# Nanobody design review: a Nocardioides DUF7674 protein

The target was the DUF7674 domain-containing protein from Nocardioides.

Target sequence: MTVEADLTNRLVSEASELKLLLDAHLEDQEGEILPYLFMGDVASWLDEQSRKQPERASAIARWLEGEFAEGDFDVRNLIDVGIVEMLPALPDGAPVLDLLGPELRARAEVAGLMS

Starting nanobody, numbered sequentially along the chain: EVQLVESGGGVVQPGGSLRLSCAASGFTFKYANLYWYRQAAGIERELIASINYGGATNYVDSVKGRFTISRDNSENTMYLQMNSLRAEDTGLYYCAAADFSNRYYSSRDGEKYWGQGTLVTVSS

In silico complex, binder last:
Amino acid sequence: MTVEADLTNRLVSEASELKLLLDAHLEDQEGEILPYLFMGDVASWLDEQSRKQPERASAIARWLEGEFAEGDFDVRNLIDVGIVEMLPALPDGAPVLDLLGPELRARAEVAGLMS
Amino acid sequence: EVQLVESGGGVVQPGGSLRLSCAASGFTFKYANLYWYRQAAGIERELIASINYGGATNYVDSVKGRFTISRDNSENTMYLQMNSLRAEDTGLYYCAAADFSNRYYSSRDGEKYWGQGTLVTVSS
């Protein structure tokens, strides 16, 4: 199992509502997990949850921050490119961007989302 | 075989305009995030604009309002319209792509594909 597939499974365990997203992804991708494509769906979901369920969104953002801080290149790249780069920029992205911990906020700045 | 080929670079006076193109092949363009980077001599390559596979665009402050990124999924081509060019815009411009749908190459799936660059020189 790749580190990307492992992170995907651990994230869905952390946020069981993502199971529906994963099931839809598997249906679209002929039963295969494409981690970067799936994480784009997670980014959209997190943006939506930052408005609807901000406490839940904050918990997931904090979990992602922890995984990013502890992760190897592949884990860090999946979170950075797959999730952070797919988030909306300011001003529309203010709710979800405000939830990012310090390392992920730094990645959002590099990606131009905070400017 | 993945290919990204930039074109449209050249020499232009300050205040002028250029339109860069990036023709892509060998990957699923519609599921790719696309990027323009530039590199001035002696400096690390810097991201200046991006357009994700959903069409959302993003710009660094130094080009916002002057540069416009766009994509044409039917032609597998990305563009950068550069207006109000300044001397500090001089550099080598690279297109890059992150193909989110690559199911056969898994260990570094998020690594970008890169073009060879097209030179833009803004001088009087």

All structures and binding changes described here were predicted by computation, and none was observed in an experiment.

## The loops facing target Leu37, Phe73 and Met86

The first mutant combined F100M and E111G in CDR3, and the prediction read as a large gain in affinity over the starting design. Phe100 had rested against target Tyr36, Leu37, Val81 and Met86. Methionine kept all but Met86 and added a hydrogen bond between its backbone and that of Leu37. Glu111 had lacked a stable partner, while glycine grazed target Phe73 and Asn77. Binder Ser107 replaced Arg108 against Phe73, and binder Asn58 lost its bond to the target Ala111 backbone. Extra flexibility may have helped the loop settle, though neither mutation could be credited alone. This mutant became the template, the base for further mutations.

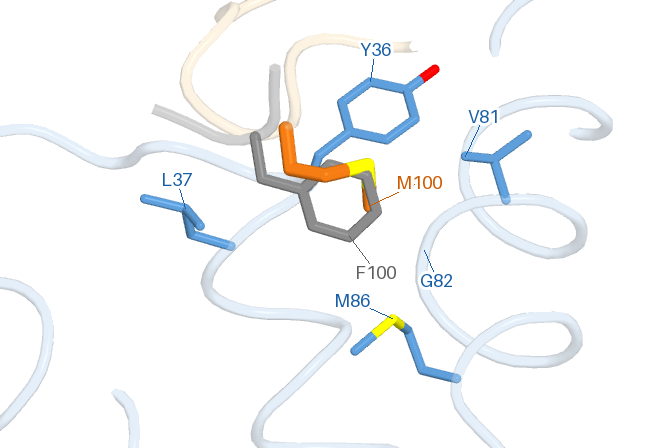
F100M near target Tyr36, Leu37, Val81 and Met86, with the old side chain gray, the new one orange and target residues blue. Each close-up shows one of several predicted models, with close polar atoms joined by dashes; the text follows the consensus of the predictions, so the two can differ.

N52W with Y53I made predicted binding far weaker than the template's. Tryptophan extended position 52 from target Met86 to Glu85 as well, but isoleucine only brushed target Leu37, where Tyr53 had lain against both Leu37 and Met86. The shorter, branched side chain probably could not span that hydrophobic surface, although the bulky tryptophan may have contributed.

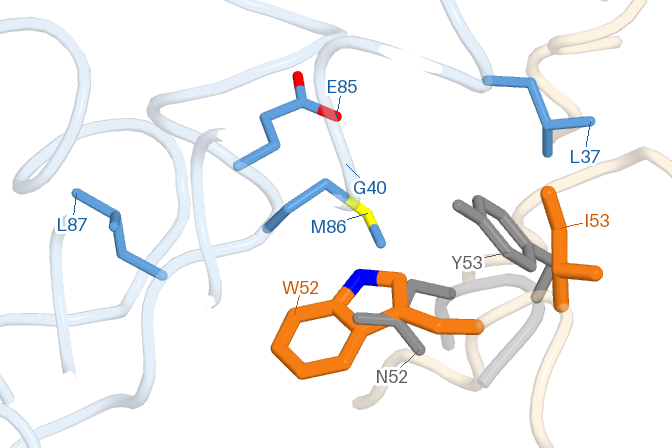
N52W and Y53I beside target Leu37, Glu85 and Met86.

With G111S, the binder was predicted to hold the target less avidly. Glycine's light contact with target Phe73 and Asn77 disappeared, and binder Ser107 came off Phe73. New hydrogen bonds from binder Tyr53 and Arg103 to the target backbone, at Leu37 and Ile33 respectively, did not compensate. This single mutation suggested that the loop needed glycine's small size or backbone freedom.

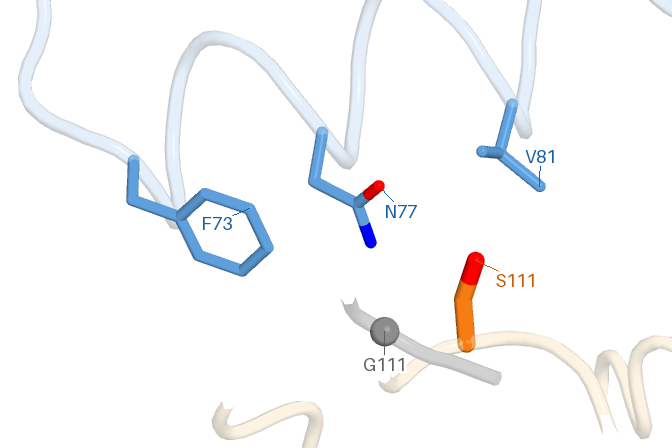
G111S with target Phe73, Asn77 and Val81.

## CDR1 and target Glu85

Y35F and S101Y were modeled together and appeared to impair binding severely. Tyr35 had both pressed against target Glu85 and hydrogen-bonded to it, whereas phenylalanine, lacking the hydroxyl, hardly reached it. Tyr101 settled against target Leu34, which serine had only skimmed. The binder also lost Lys64's bond to the target Ser115 backbone and Tyr105's contact with target Tyr36. The missing hydroxyl was a plausible cause, but was not isolated.

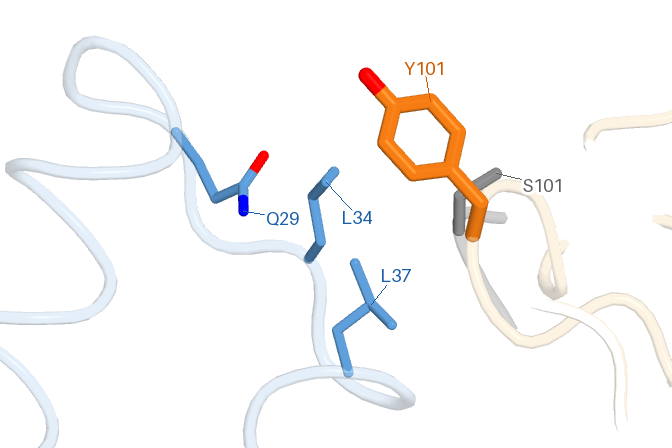
S101Y near target Gln29, Leu34 and Leu37.

N33K was expected to weaken binding greatly. Asn33 had sat in light contact with target Val81, Glu85 and Met86. A lysine near a glutamate might look attractive, but this mutant could not be placed reliably on the target, so no contacts were available to explain the result.

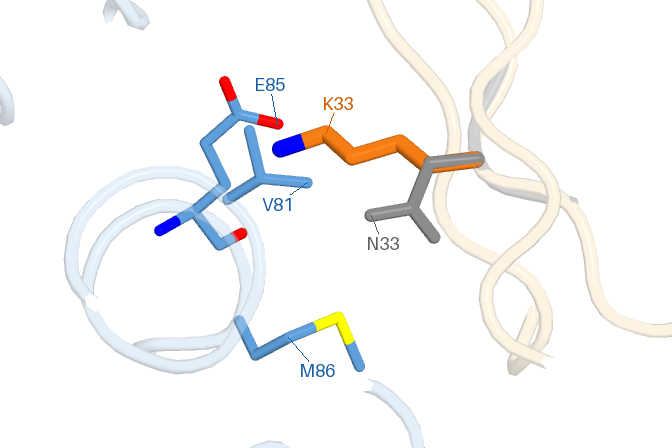
N33K laid onto the template's pose, beside target Val81, Glu85 and Met86.

## CDR2 and CDR3, with the two ends of the target chain

For N58H with Y105I, the computed verdict was a large gain in affinity. Asn58 had only skirted the target's C-terminal region, while histidine lay against Gly112 and Leu113 there. Ile105 preserved the tyrosine's contact with target Tyr36 and used its backbone to hydrogen-bond to target Glu4. Binder Asn33 gained a bond to target Glu85, although binder Leu47 and Met100 lost their packing on target Ala111 and Leu37, respectively. A closer fit at either mutated site could have accounted for the gain, and both mutations entered the template.

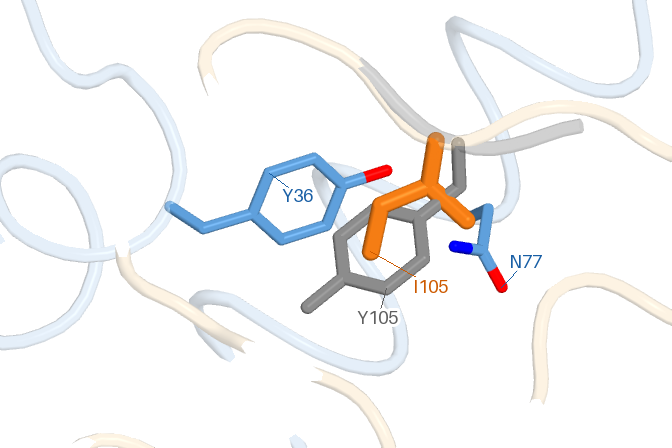
Y105I beside target Tyr36 and Asn77.

Y104D with S107P made modeled binding weaker than the new template's. Tyr104 had leaned on target Glu4, and aspartate put a negative charge next to that carboxylate. Proline kept serine's contact with target Phe73, so repulsion was the more obvious explanation, though a stiffer loop remained possible. Hydrogen bonds from binder Asn33 to target Glu85 and from the binder Tyr59 backbone to target Ser115 were also lost.

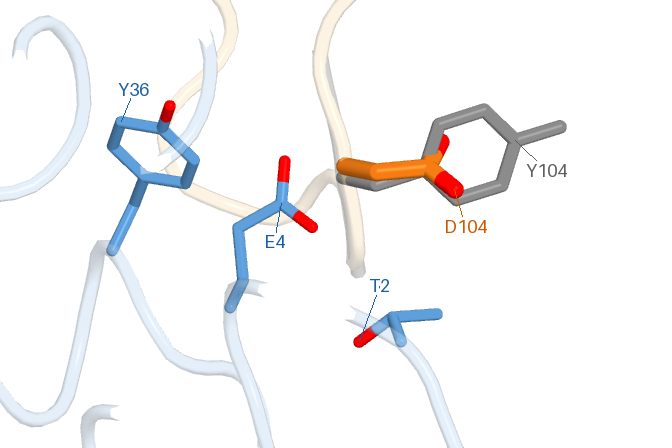
Y104D near target Thr2, Glu4 and Tyr36.

With Y53S and H58Q, the binder was expected to bind far less avidly. Serine retained only a trace of contact with target Met86, where the tyrosine ring had covered Leu37 and Met86. Glutamine still met target Leu113 but gave up Gly112. Both mutations removed a ring, and the reduced packing probably explained the decline.

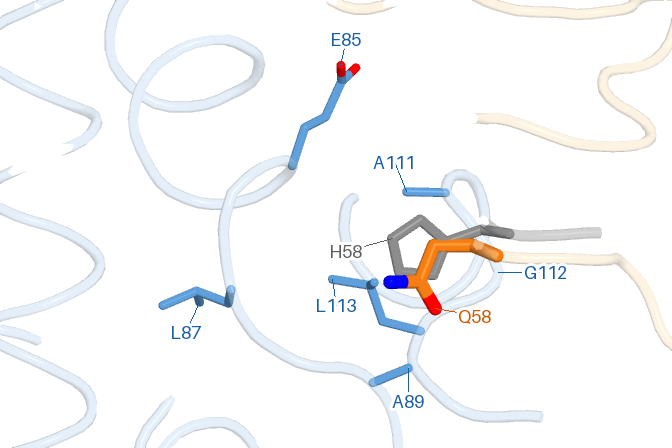
H58Q with target Ala111, Gly112 and Leu113.

The next model carried N52L and M100F, which appeared to impair binding. Leucine met target Met86 just as asparagine had. The restored Phe100 contacted target Tyr36, Leu37, Val81, Gly82 and Met86, but lacked the backbone bond that Met100 had made to Leu37. Binder Leu47 regained target Ala111, while binder Asn33 lost its bond to target Glu85. Broader nonpolar contact may have been a poor exchange for those hydrogen bonds.

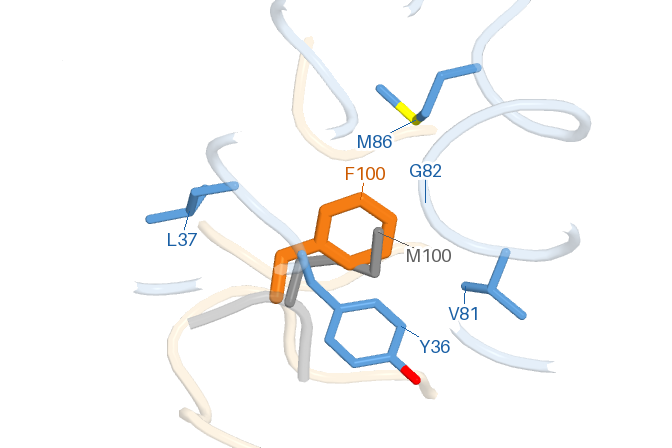
M100F among target Tyr36, Leu37, Val81, Gly82 and Met86.

## Binder Tyr35 and the length of CDR3

Y35S with M100N was expected to weaken binding sharply. In the template, Tyr35 had bonded to target Glu85, and Met100 had nestled against target Tyr36 and Val81. The mutant yielded no trustworthy arrangement of the complex. Short polar side chains presumably lacked the reach and hydrophobic surface of the originals, but that was an inference from chemistry alone.

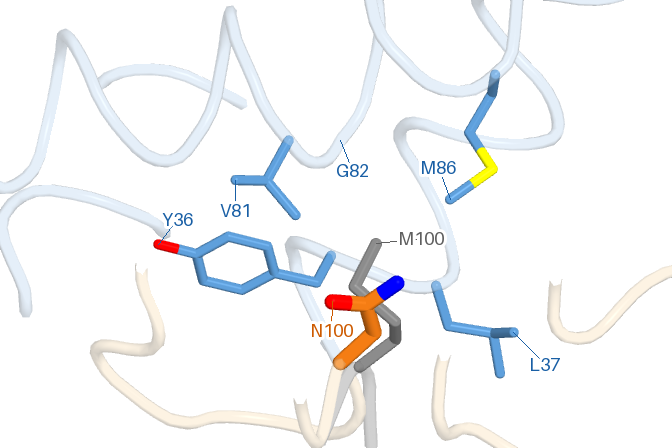
M100N with target Tyr36, Leu37 and Val81.

The prediction for R103T with S107V pointed to a large loss in affinity. Arg103 had formed a salt bridge with target Glu32, whereas the short, neutral threonine made only glancing contact with target Glu4, Ile33, Leu34 and Pro35. Valine stayed on target Phe73. Binder Asn33 lost its bond to target Glu85, and binder Tyr104 slipped off Glu4. The broken charge pair was a likely contributor, though valine could have shared the blame.

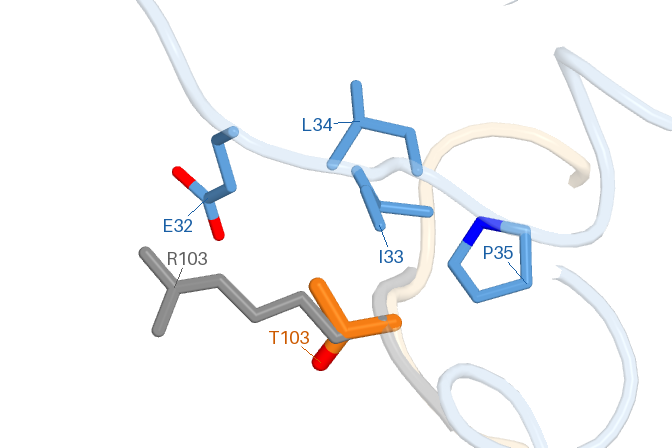
R103T beside target Glu32, Ile33, Leu34 and Pro35.

G111D made computed binding much weaker. Glycine had just reached target Phe73, and aspartate found no lasting partner. Farther away, binder Asn33 lost its bond to target Glu85 and binder Tyr35 its packing there, while binder His58 traded contact with target Leu113 for a bond to the Gly112 backbone. A side chain at 111 seemed to disturb how the binder sat, even at a distance.

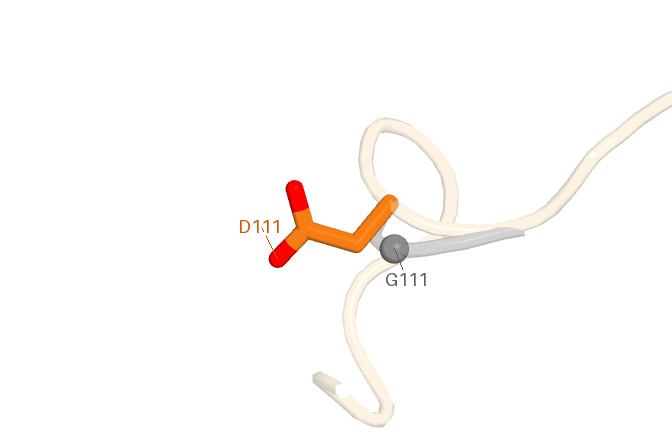
G111D, with the template laid onto the mutant's pose and no target residue near enough to draw.

With Y35P and S106L, the modeled binder held the target much less avidly. Proline kept neither the tyrosine's hydrogen bond nor its packing with target Glu85, and may also have distorted the strand. Leu106 remained peripheral like serine, grazing target Phe73 and now Asn77. Binder Asn33 and Tyr59 lost their bonds to target Glu85 and Ser115, and binder Ser107 left Phe73.

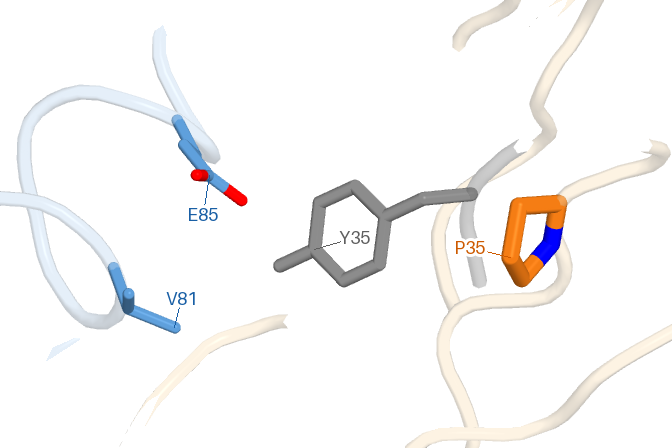
Y35P near target Val81 and Glu85.

## CDR2 around target Met86 and Leu113

G54F and S101A, modeled as a pair, appeared to leave binding essentially unaffected. Phenylalanine lay against target Gly40 and Met86, where glycine had scarcely met Met86. Alanine, like serine, only skimmed target Leu34 and Leu37. The contacts did not explain why the added packing brought no benefit, and neither mutation was kept.

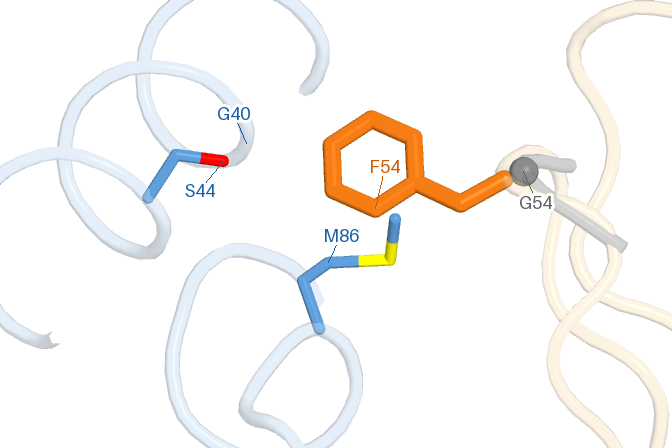
G54F beside target Gly40, Ser44 and Met86.

H58R was expected to improve binding. Arginine retained histidine's contact with target Gly112 and Leu113 and added hydrogen bonds to the backbone of target Glu85 and Leu87. Its length and guanidinium donors probably let it reach carbonyls that histidine could not. In the binder's framework, Leu47 and Lys64 gained packing against target Ala111 and Ser115, respectively. Arg58 was carried into the template.

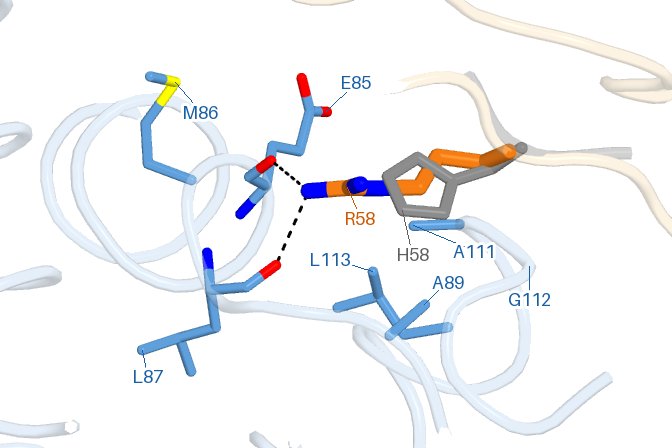
H58R among target Glu85, Leu87, Gly112 and Leu113.

## CDR3 and binder Asn33 along the target helices

For I105V with G111S, the computed reading was a large loss in affinity against the updated template. Valine stayed against target Tyr36, as isoleucine had. Serine replaced glycine's faint contact with target Phe73 with a hydrogen bond to target Asn77. These contacts did not account for the decline, but it agreed with the earlier cost of replacing Gly111, and the smaller valine may have added to it.

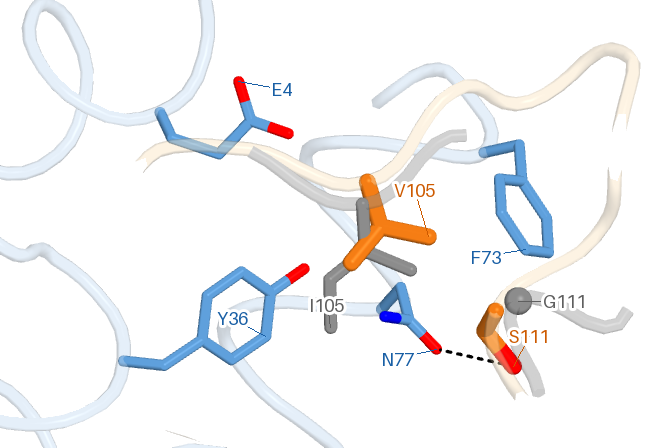
I105V and G111S with target Glu4, Tyr36, Phe73 and Asn77.

N102D with S107T made predicted binding far weaker. Asn102 had lightly touched target Pro35 and Tyr36, and aspartate brushed only Tyr36. Threonine maintained serine's contact with target Phe73, while binder Tyr104 came away from target Glu4. Such modest changes left the size of the loss unexplained. Added negative charge near an acidic target, or branching at 107, might have been responsible.

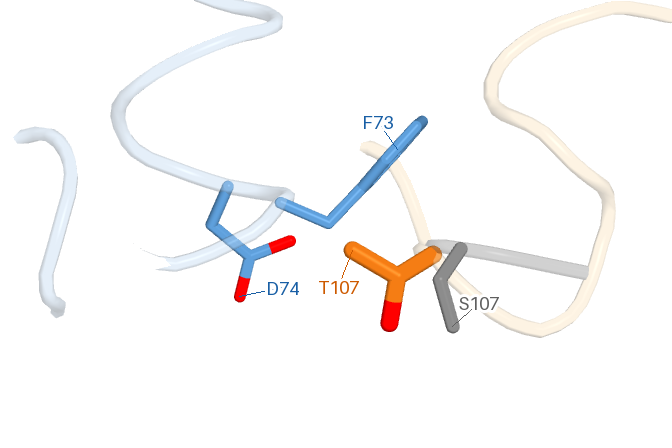
S107T beside target Phe73 and Asp74.

With N33Y and I105N, the binder was predicted to bind much less avidly. Tyrosine exchanged asparagine's hydrogen bond to target Glu85 for one to the Val81 backbone, and pressed against target Val81, Glu85 and Met86. Asn105 abandoned isoleucine's contact with target Tyr36. Binder Arg58, Lys64 and Tyr104 also lost packing with target Gly112, Ser115 and Glu4, respectively. Bulk at 33 may have shifted the binder, or the loss of a hydrophobic side chain at 105 may have loosened it.

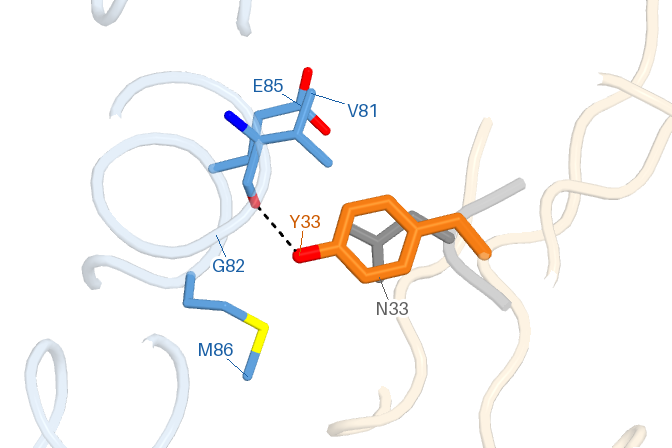
N33Y among target Val81, Gly82, Glu85 and Met86.

## The interface as a whole

The best design in the series carried N58R, F100M, Y105I and E111G relative to the start. Its predicted binding was far stronger, and its interface was modeled with confidence.

Final sequence: EVQLVESGGGVVQPGGSLRLSCAASGFTFKYANLYWYRQAAGIERELIASINYGGATRYVDSVKGRFTISRDNSENTMYLQMNSLRAEDTGLYYCAAADMSNRYISSRDGGKYWGQGTLVTVSS

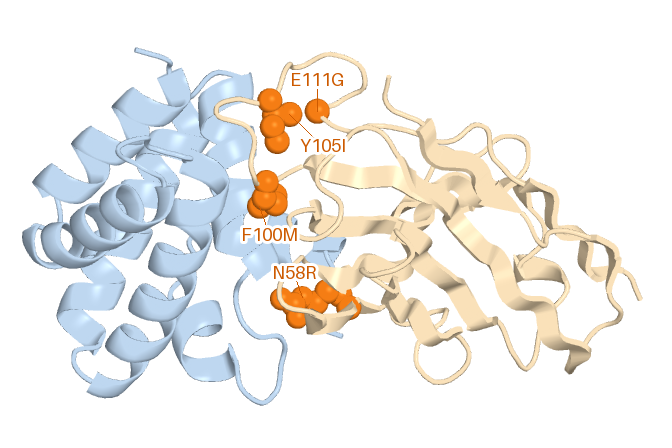
The final complex, with the target pale blue, the binder pale orange and side chains that differ from the start as orange spheres.

The predictions favored a binder that surrounded target Glu85 with hydrogen-bond donors: a compact Asn33 and the hydroxyl-bearing Tyr35 for its side chain, and Asn52 and Arg58 for its backbone. Arginine at 58, whose advantage over histidine was isolated, also linked this site to target Gly112 and Leu113.

The target's hydrophobic surface at Tyr36, Leu37, Val81 and Met86 was best served by an aromatic residue at binder position 53, methionine at 100 and isoleucine at 105. Around it, the models favored binder Arg103 paired with target Glu32, binder Tyr104 against target Glu4, and binder Ser107 against target Phe73. These preferences came from paired mutations and were less certain than that for glycine at 111.

The predictions argued against any of the side chains tried at 111, long or bulky residues at 33, removal of the tyrosines at 35 and 53, and new acidic residues in CDR3. They favored preserving the hydrogen bonds around target Glu85 over adding bulk for the sake of extra contact.